Q: Which surface of the target does the binder cover?

A: The binder, an antibody Fv, covers a group of strands and neighbouring loops on replication protein RepA from a Candidatus Aenigmatarchaeota archaeon. All structures and binding outcomes here are computed predictions, not laboratory measurements.

Q: The target's sequence is: MPETLEGFVSPRRLPSIGRRVSEIGKGDVRVRLLGTVIDRKDNVIVIDDGTGKINVTFEEPVNFDANRLVRVFGRAIPMEEGFEIQGEVIQDMKDLDLDLYRKVNELEKANV

The starting antibody is: VH: EVQLVESGGGLVQPGGSLRLSCAASEFTISNYYMSWVRQAPGKGLEWVSVIYRGGSTYYADSVKGRFTISRDNSKNTLYLQMNSLRAEDTGVYYCARILAFRFLYWGQGTLVTVSS VL: DIQMTQSPSSLSASVGDRVTITCQASQDIDDFLNWYQQKPGKAPKLLIFDADYLKTGVPSRFSASGSGTDFTFTISSLQPEDIATYYCHQNLEIPNTFGQGTRLEIK

Computed backbone of the complex, before any changes:
């Protein structure tokens, strides 16, 4: 069940581009990421997707335990080194078939 | 409830300096991007500066080199150091907490008047 | 820098009227456009974000639309408490920029 943040969840989502953390680049504005929560403090979580770790900041505190597989939609913000995400939506992906998910995403990129 | 309270405004001569403070409550200031926005009397809003969660700072061209945004995390307080003040810097200064560059929470503002 | 041009600069309308305010960006900003309300002597308040999404708790008489460069803000039936100045704001890039504002009055 998707968890929504008060006042900042967009019912109409602009196209987001699926990215692994290592793939995020300067041309990316809206991204979606799949990864494991490895740290959480108030409104900030750290997601590790195997290619990197990235901070995701939400408007309100987020109550996801460590080791939870989540999908995050948000805005990629360039930093002096790397990126961080201003998160808009976070979804629990507890029952996701990760191999199938990755295969679908690769097919979508190839079908440009 | 989230609160932001600005202080430190006042009357200052051109070329002078002033430091504005913004005390934050009910949230940890270092977990958020924080911004200053100003409004000249009878005029519109002008973004002034932002400090990112990680400490990076950015400024409007009109204030770059003269203003410095900073924070003291132990006091949960945001600052704006304003040097070399000019008449066109006159206005109400708001601090704001932002996400994705939307200004959701604002203080009530503090008036800065720069005149001879 | 992205300039935001708002019109009209002021507007007088009667209670119950439909009010429309427009905002034009100097370049394509997709839907990175927000609307704020500022009542006299108060700080601005976010009403609408991402061009057309109403913030929770904002009355349904407020709406907005647009993408790219042309945006519209509407109050379907003006109420006395809507007296304020309204600002559009682009949040695609720094410097974030606001329109000049539209002062709305009841006649």
């Amino acid at each position: 069940m998707p968890e929504t943040l008060e006042g900042f969840v967009s019912p109409r989502r602009l196209p987001s581009i699926g990215r692994r953390v290592s793939e995020i680049g300067k041309g990316d504005v809206r991204v979606r990421l799949l990864g494991t929560v490895i740290d959480r403090k108030d409104n900030v979580i750290v997601i590790d997707d195997g290619t990197g770790k990235i901070n995701v900041t939400f408007e309100e505190p987020v109550n996801f335990d460590a080791n939870r597989l989540v999908r995050v939609f948000g805005r990629a913000i360039p930093m002096e080194e790397g990126f961080e995400i201003q998160g808009e939506v976070i979804q629990d992906m507890k029952d996701l078939d990760l191999d199938l998910y990755r295969k679908v995403n690769e097919l979508e990129k190839a079908n440009v | 409830e989230v609160q932001l309270v600005e202080s430190g405004g006042g009357l200052v001569q051109p070329g002078g300096s002033l430091r504005l403070s913004c005390a934050a409550s009910e949230f940890t200031i270092s977990n958020y991007y924080m911004s200053w926005v100003r409004q000249a009397p009878g005029k519109g809003l002008e973004w002034v500066s932002v400090i990112y969660r990680g400490g990076s700072t950015y400024y409007a061209d009109s204030v770059k080199g003269r203003f410095t945004i900073s924070r003291d995390n132990s006091k949960n307080t945001l600052y704006l150091q304003m040097n070399s003040l000019r008449a066109e810097d006159t206005g109400v200064y708001y601090c704001a907490r932002i996400l994705a560059f939307r200004f959701l929470y604002w203080g009530q503002g503090t008036l800065v008047t720069v005149s001879s | 820098d992205i300039q935001m041009t708002q019109s009209p600069s002021s507007l007088s309308a009667s209670v119950g009227d439909r009010v429309t305010i427009t905002c034009q960006a100097s370049q394509d900003i997709d839907d990175f456009l927000n609307w704020y309300q500022q009542k006299p002597g108060k700080a601005p308040k976010l009403l609408i974000f991402d061009a057309d999404y109403l913030k929770t708790g904002v009355p349904s008489r407020f709406s907005a639309s647009g993408s790219g460069t042309d945006f519209t803000f509407t109050i379907s039936s003006l109420q006395p408490e809507d007296i304020a100045t309204y600002y559009c704001h682009q949040n695609l890039e720094i410097p974030n920029t606001f329109g000049q504002g539209t002062r709305l009055e009841i006649k």

How do they meet, numbering each chain sequentially rather than by an antibody scheme?

A: The heavy-chain loops lie over the target's hydrophobic Ile77 and Met79 and acidic Glu59, Glu84 and Glu88. Light-chain aspartates face target Arg12 and Arg30.

Q: How does the first candidate, heavy-chain Tyr33→Phe with Ala100→Glu, look for binding?

A: Promising: predicted binding improves, and this becomes the working design. In CDR-H1, Phe33 gives up a hydrogen bond to target Glu84, keeps the ring's packing and adds target Met79. In CDR-H3, Glu100 adds packing and a backbone hydrogen bond with target Arg75, though it sits near the like-charged Glu88. This pair alone cannot show which substitution helps.

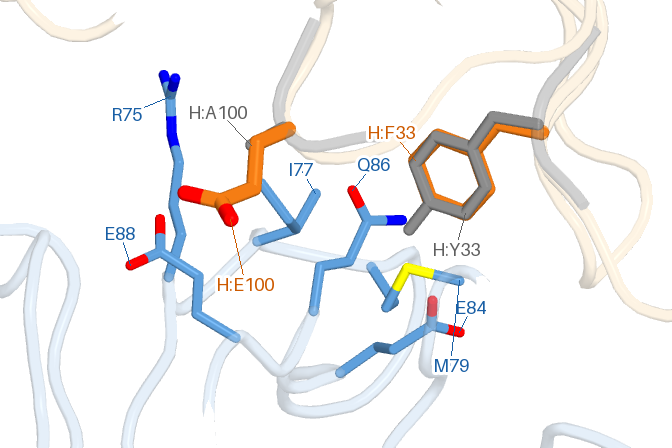
Heavy-chain Tyr33→Phe and Ala100→Glu, with old side chains gray, new ones orange, and target residues, including Arg75, Met79 and Glu84, blue. In every panel, a dashed line is a polar contact in that particular model; a bond that most other predictions lack is treated as absent in the text.

Q: Does heavy-chain Arg53→Gly with Arg102→Gly disrupt association with the target?

A: Yes, predicted association is severely disrupted. Arg53 in CDR-H2 and Arg102 in CDR-H3 form salt bridges with target Glu84 and Glu88, respectively. Glycine can supply neither and may loosen the loops, but no reliable bound structure emerges to confirm this.

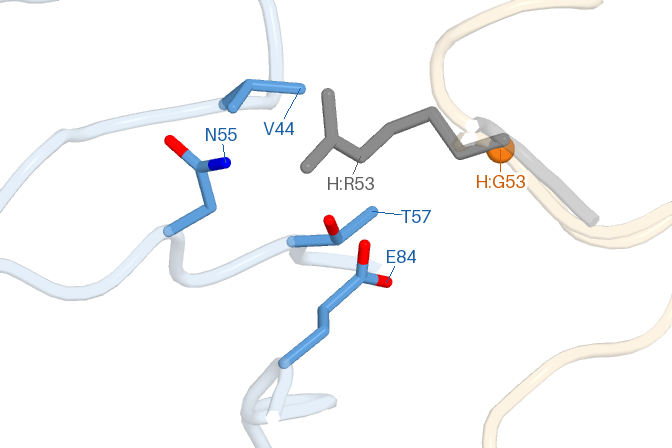
Heavy-chain Arg53→Gly, overlaid on the earlier design's pose, near target Val44, Asn55 and Glu84.

Q: Estimate whether heavy-chain Gly54→Asp improves, impairs or maintains binding.

A: It likely improves binding, and joins the working design. The CDR-H2 glycine only grazes target Met79, whereas aspartate rests against it and hydrogen-bonds to the backbone of target Glu80. These gains appear to outweigh bringing two negative charges close together.

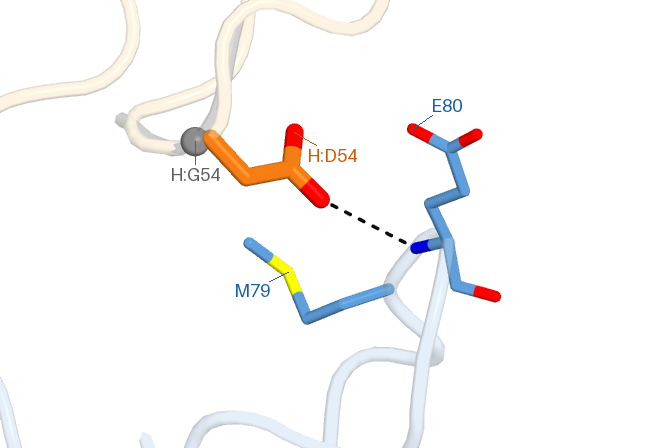
Heavy-chain Gly54→Asp beside target Met79 and Glu80.

Q: Does binding get worse or better with the reversal, heavy-chain Phe33→Tyr?

A: Much worse, most likely. The hydroxyl regains its hydrogen bond to target Glu84, but the ring leaves target Met79, and heavy-chain Asp54 loses its bond to target Glu80. This isolates phenylalanine's value in the working design, and suggests that a snug hydrophobic fit matters more here than the hydroxyl's bond.

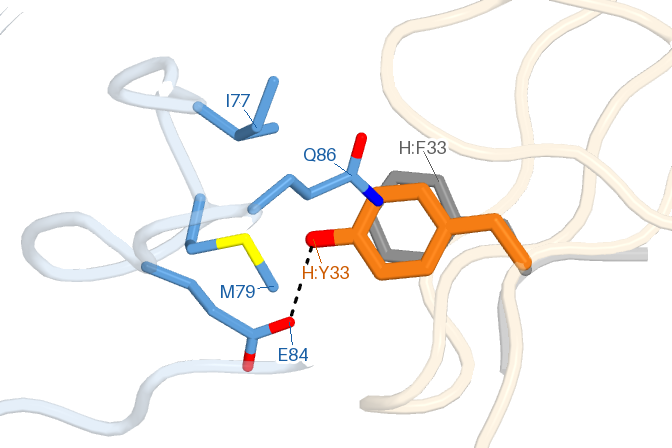
Heavy-chain Phe33→Tyr among target Ile77, Met79, Glu84 and Gln86.

Q: Is light-chain Asp30→Ser worth synthesizing if my goal is tighter binding?

A: Probably not; predicted binding is about the same. The CDR-L1 aspartate lies against target Leu14, while serine only brushes Leu14 and Arg12. Light-chain Phe32 picks up the Leu14 contact, perhaps compensating. The working design keeps aspartate.

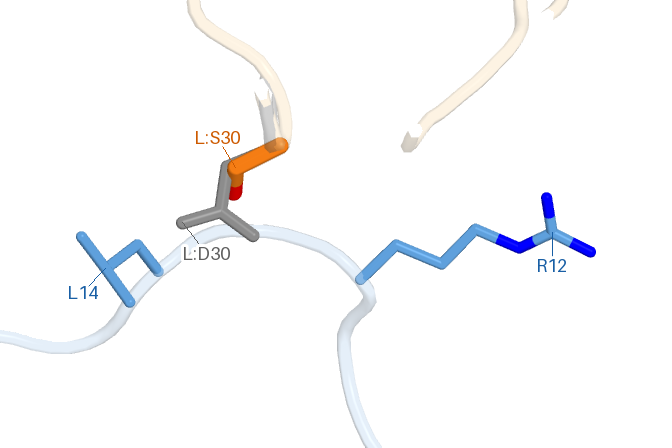
Light-chain Asp30→Ser near target Arg12 and Leu14.

Q: Does heavy-chain Ser56→Ala reduce affinity for the target?

A: No, it leaves predicted affinity much as it is. Alanine settles against target Glu80, which the CDR-H2 serine hardly reaches, but a methyl group beside an acidic loop residue presumably offers little. Serine stays.

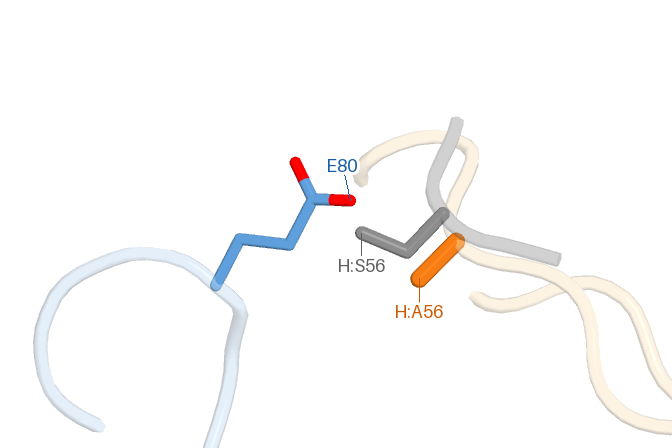
Heavy-chain Ser56→Ala beside target Glu80.

Q: How does heavy-chain Leu99→Trp look for binding?

A: Promising: modelled binding improves, and the working design takes it on. Both side chains at this CDR-H3 position contact target Phe58, Glu59 and Gln86, but tryptophan trades Thr57 for Gly87 and Glu88. Its broad ring plausibly covers the strand better, offsetting losses that include the salt bridge from heavy-chain Arg97 to target Glu59.

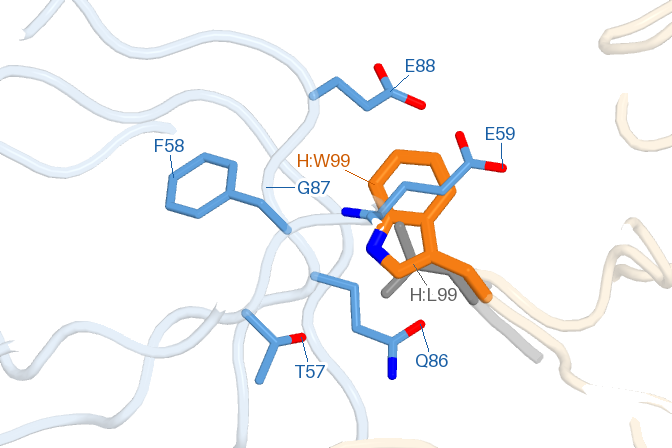
Heavy-chain Leu99→Trp among target Phe58, Glu59, Gln86, Gly87 and Glu88.

Q: Does heavy-chain Leu104→Met disrupt association?

A: No, computed association is essentially unaffected. Leucine and methionine both lean on target Glu59 from CDR-H3, so these similarly sized nonpolar side chains seem to do the same job. Leucine is retained.

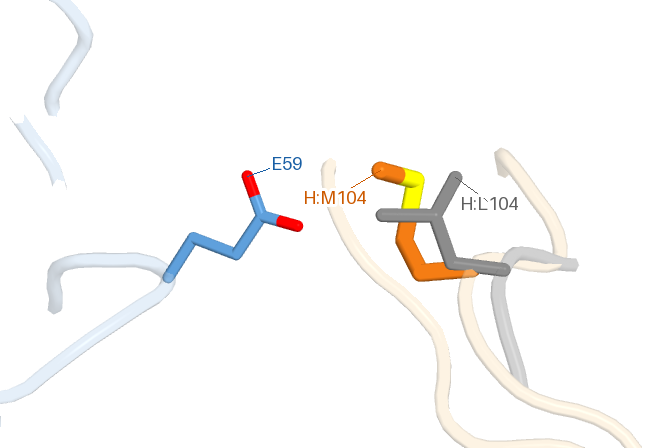
Heavy-chain Leu104→Met beside target Glu59.

Q: What is your estimate for heavy-chain Leu104→Met combined with light-chain Asp30→Ser?

A: It likely maintains binding. Met104 now only skims target Glu59, Ser30 loses the aspartate's faint contact with target Arg30, and heavy-chain Tyr105 drops its hydrogen bond to target Glu60. These contacts appear to matter little, and neither substitution is adopted.

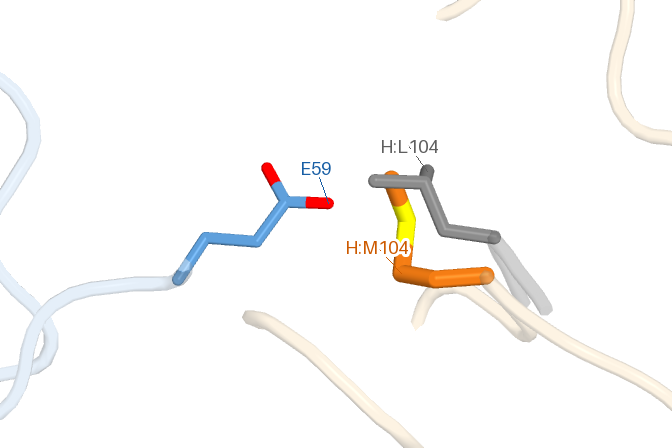
Heavy-chain Leu104→Met in the paired candidate, with target Glu59.

Q: Does binding get worse or better with heavy-chain Arg53→Thr?

A: Worse, most likely. Arginine stretches across target Val44, Thr57 and Glu84, forming a salt bridge with the last. The short, neutral threonine manages only a hydrogen bond to Glu84. Lost reach and charge probably cost more than heavy-chain Asn31 recovers through new contacts with target Asn43 and Val44.

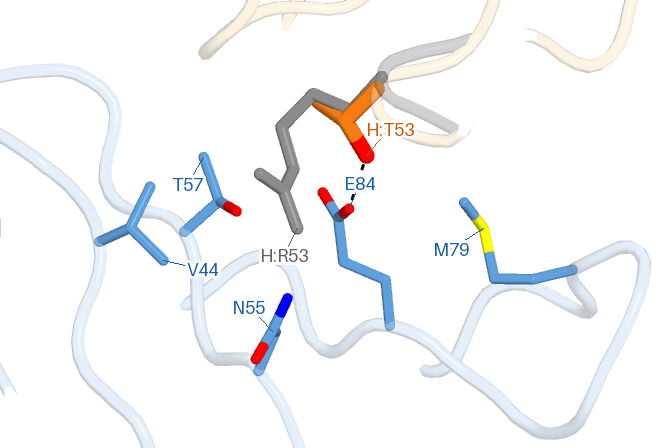
Heavy-chain Arg53→Thr near target Val44, Thr57 and Glu84.

Q: Is heavy-chain Tyr32→Leu with Tyr52→Phe worth making for tighter binding?

A: No, it is predicted to bind far worse. In CDR-H1, Leu32 loses tyrosine's hydrogen bond to the target's Glu59 backbone and most of its contact with Asn43. In CDR-H2, Phe52 holds target Met79 but lets go of Ile77. Heavy-chain Asn31 also loses its bonds to target Asp42 and Asn43. Either substitution, or both, could be responsible.

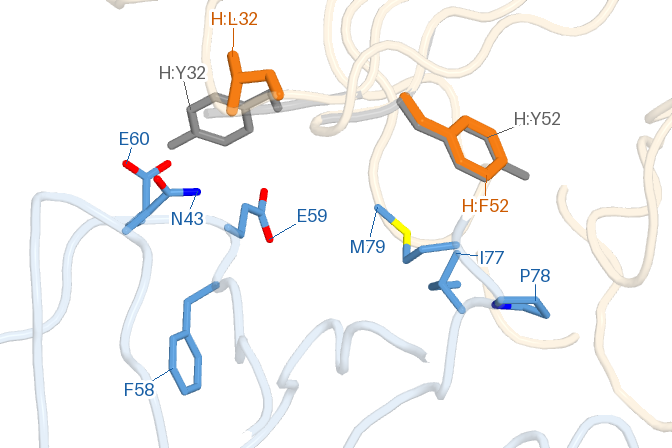
Heavy-chain Tyr32→Leu and Tyr52→Phe with target Asn43, Glu59, Ile77 and Met79.

Q: Does heavy-chain Tyr32→Thr with Arg53→Pro reduce affinity?

A: Yes, predicted affinity falls sharply, and no trustworthy bound arrangement emerges. Threonine is probably too short to span target Asn43 and Glu59 as tyrosine does. Proline cannot replace the salt bridge to target Glu84 and may distort CDR-H2.

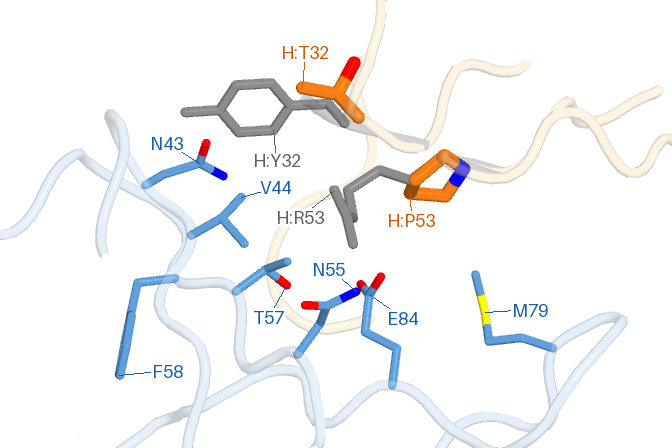
Heavy-chain Tyr32→Thr and Arg53→Pro, overlaid on the earlier design's pose, near target Asn43, Val44 and Glu84.

Q: How does heavy-chain Arg97→Tyr look for binding?

A: Poor; predicted binding deteriorates. Tyrosine preserves this CDR-H3 position's hydrogen bond to the target's Glu59 backbone, but not the salt bridge that arginine now makes with Glu60. Heavy-chain Tyr105 loses its bond to Glu60 too. This acidic target loop seems to prefer a positive partner.

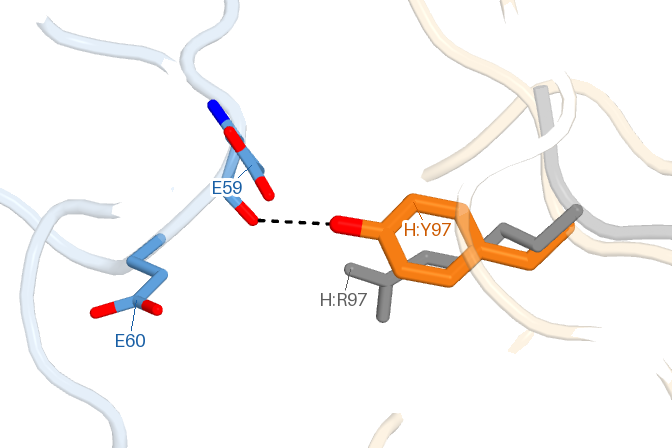
Heavy-chain Arg97→Tyr beside target Glu59 and Glu60.

Q: Does heavy-chain Asn31→Ser with Tyr52→Glu disrupt association?

A: Yes, modelled association suffers greatly. Ser31 keeps the backbone hydrogen bond to target Asn43 but loses the bond to Asp42. Glu52 scarcely meets target Ile77 and Met79, where the tyrosine ring rests, and a charge probably suits that greasy patch poorly. The salt bridge from heavy-chain Arg102 to target Glu88 also disappears. Each substitution's share is unknown.

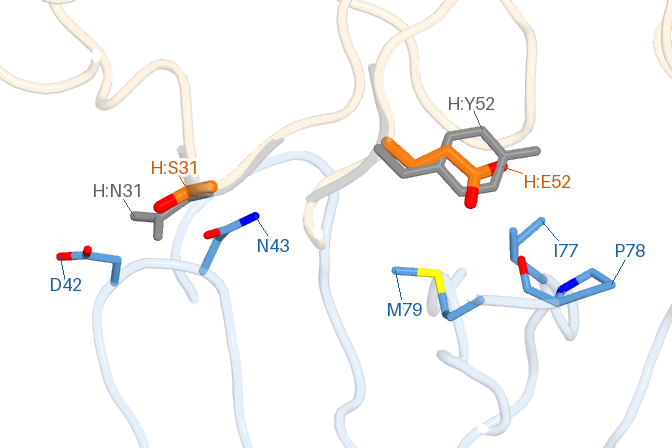
Heavy-chain Asn31→Ser and Tyr52→Glu with target Asp42, Asn43, Ile77 and Met79.

Q: Estimate whether heavy-chain Phe101→Arg improves, impairs or maintains binding.

A: It likely impairs binding by a wide margin. The CDR-H3 phenylalanine nestles against target Arg75 and Ile77. Arginine forfeits that packing and puts a positive charge beside Arg75, which probably repels it. Heavy-chain Arg102 again loses its bridge to target Glu88, and new light-chain contacts with target Arg12 do not appear to compensate.

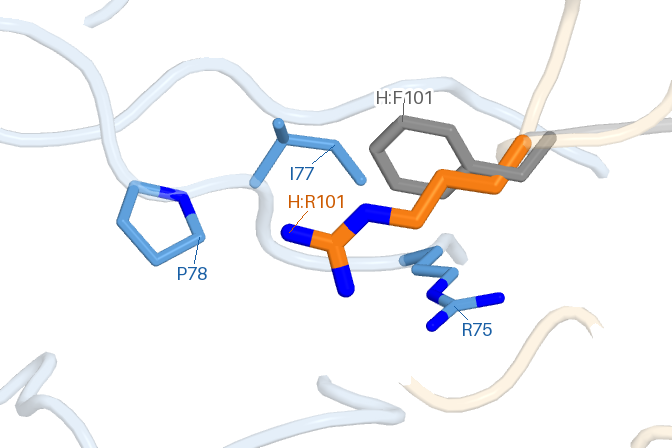
Heavy-chain Phe101→Arg near target Arg75, Ile77 and Pro78.

Q: Is binding worse or better with heavy-chain Arg53→Lys plus light-chain Tyr53→Phe?

A: Much worse, most likely. Lysine keeps the salt bridge to target Glu84 and hydrogen-bonds to Thr57, but lacks arginine's packing. In CDR-L2, phenylalanine loses both tyrosine's contact with target Arg13 and its hydrogen bond to that residue's backbone. Some heavy-chain contacts with target Asn43 and Glu59 vanish as well. Charge alone may not suffice at heavy-chain position 53, though the missing light-chain hydroxyl could also explain the drop.

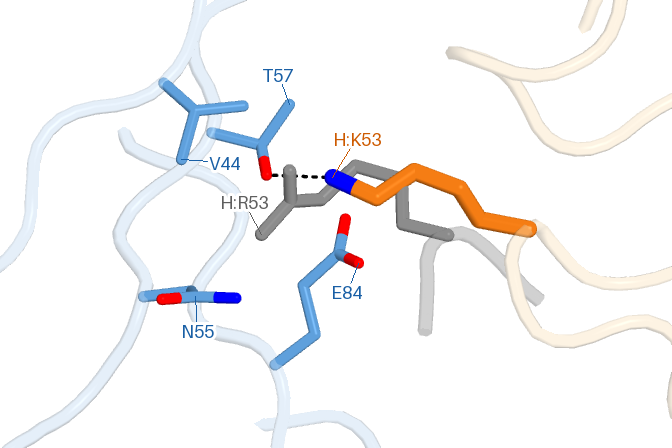
Heavy-chain Arg53→Lys near target Val44, Thr57 and Glu84.

Q: Is heavy-chain Tyr52→Pro with light-chain Phe32→Val worth synthesizing for tighter binding?

A: No, it is expected to bind worse. Pro52 loses target Ile77 and hardly reaches Met79. Val32 in CDR-L1 only grazes target Val29, Arg30 and Arg75, which phenylalanine covers, and heavy-chain Phe101 slips off Arg75. Both smaller side chains probably leave gaps where the rings sit.

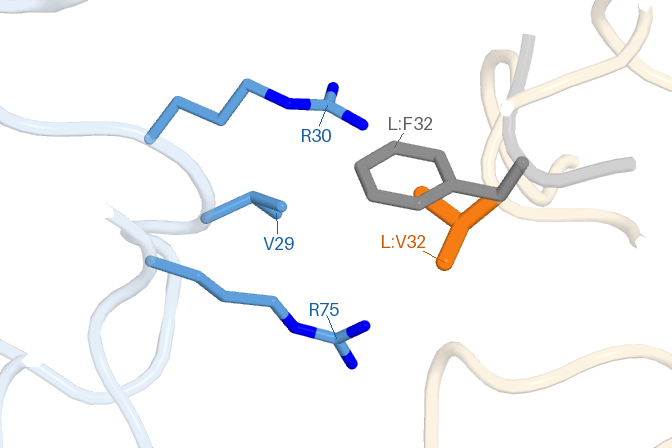
Light-chain Phe32→Val near target Val29, Arg30 and Arg75.

Q: Which design is best overall?

A: The working design carrying heavy-chain Tyr33→Phe, Gly54→Asp, Leu99→Trp and Ala100→Glu, with the light chain unchanged. It is predicted to bind far better than the starting antibody, through a confidently modelled interface.

Its sequence is: VH: EVQLVESGGGLVQPGGSLRLSCAASEFTISNYFMSWVRQAPGKGLEWVSVIYRDGSTYYADSVKGRFTISRDNSKNTLYLQMNSLRAEDTGVYYCARIWEFRFLYWGQGTLVTVSS VL: DIQMTQSPSSLSASVGDRVTITCQASQDIDDFLNWYQQKPGKAPKLLIFDADYLKTGVPSRFSASGSGTDFTFTISSLQPEDIATYYCHQNLEIPNTFGQGTRLEIK

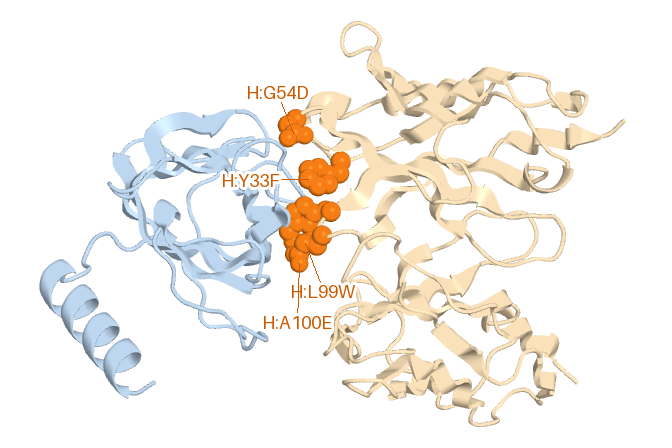
The whole final complex, with the target pale blue, the binder pale orange and side chains that differ from the start as orange spheres.

Q: What does this target want from a binder?

A: The predictions favor heavy-chain aromatic rings: Phe33 against target Ile77 and Met79, Phe101 against target Arg75 and Ile77, and Trp99 along the target strand from Gln86 to Glu88. Around them, they favor heavy-chain Arg53 and Arg97 paired with target Glu84 and Glu60, and heavy-chain Asp54 bonded to the target's Glu80 backbone.

Support is less direct for heavy-chain Asn31, Tyr32, Tyr52, Glu100 and Arg102, and for light-chain Phe32 and Tyr53, because these change only in pairs. Heavy-chain positions 56 and 104 and light-chain position 30 tolerate the modest substitutions tried, without gain.

The predictions argue against shrinking the interface's rings, removing its salt-bridging arginines, placing a positive charge beside target Arg75, or restoring the hydroxyl at heavy-chain position 33.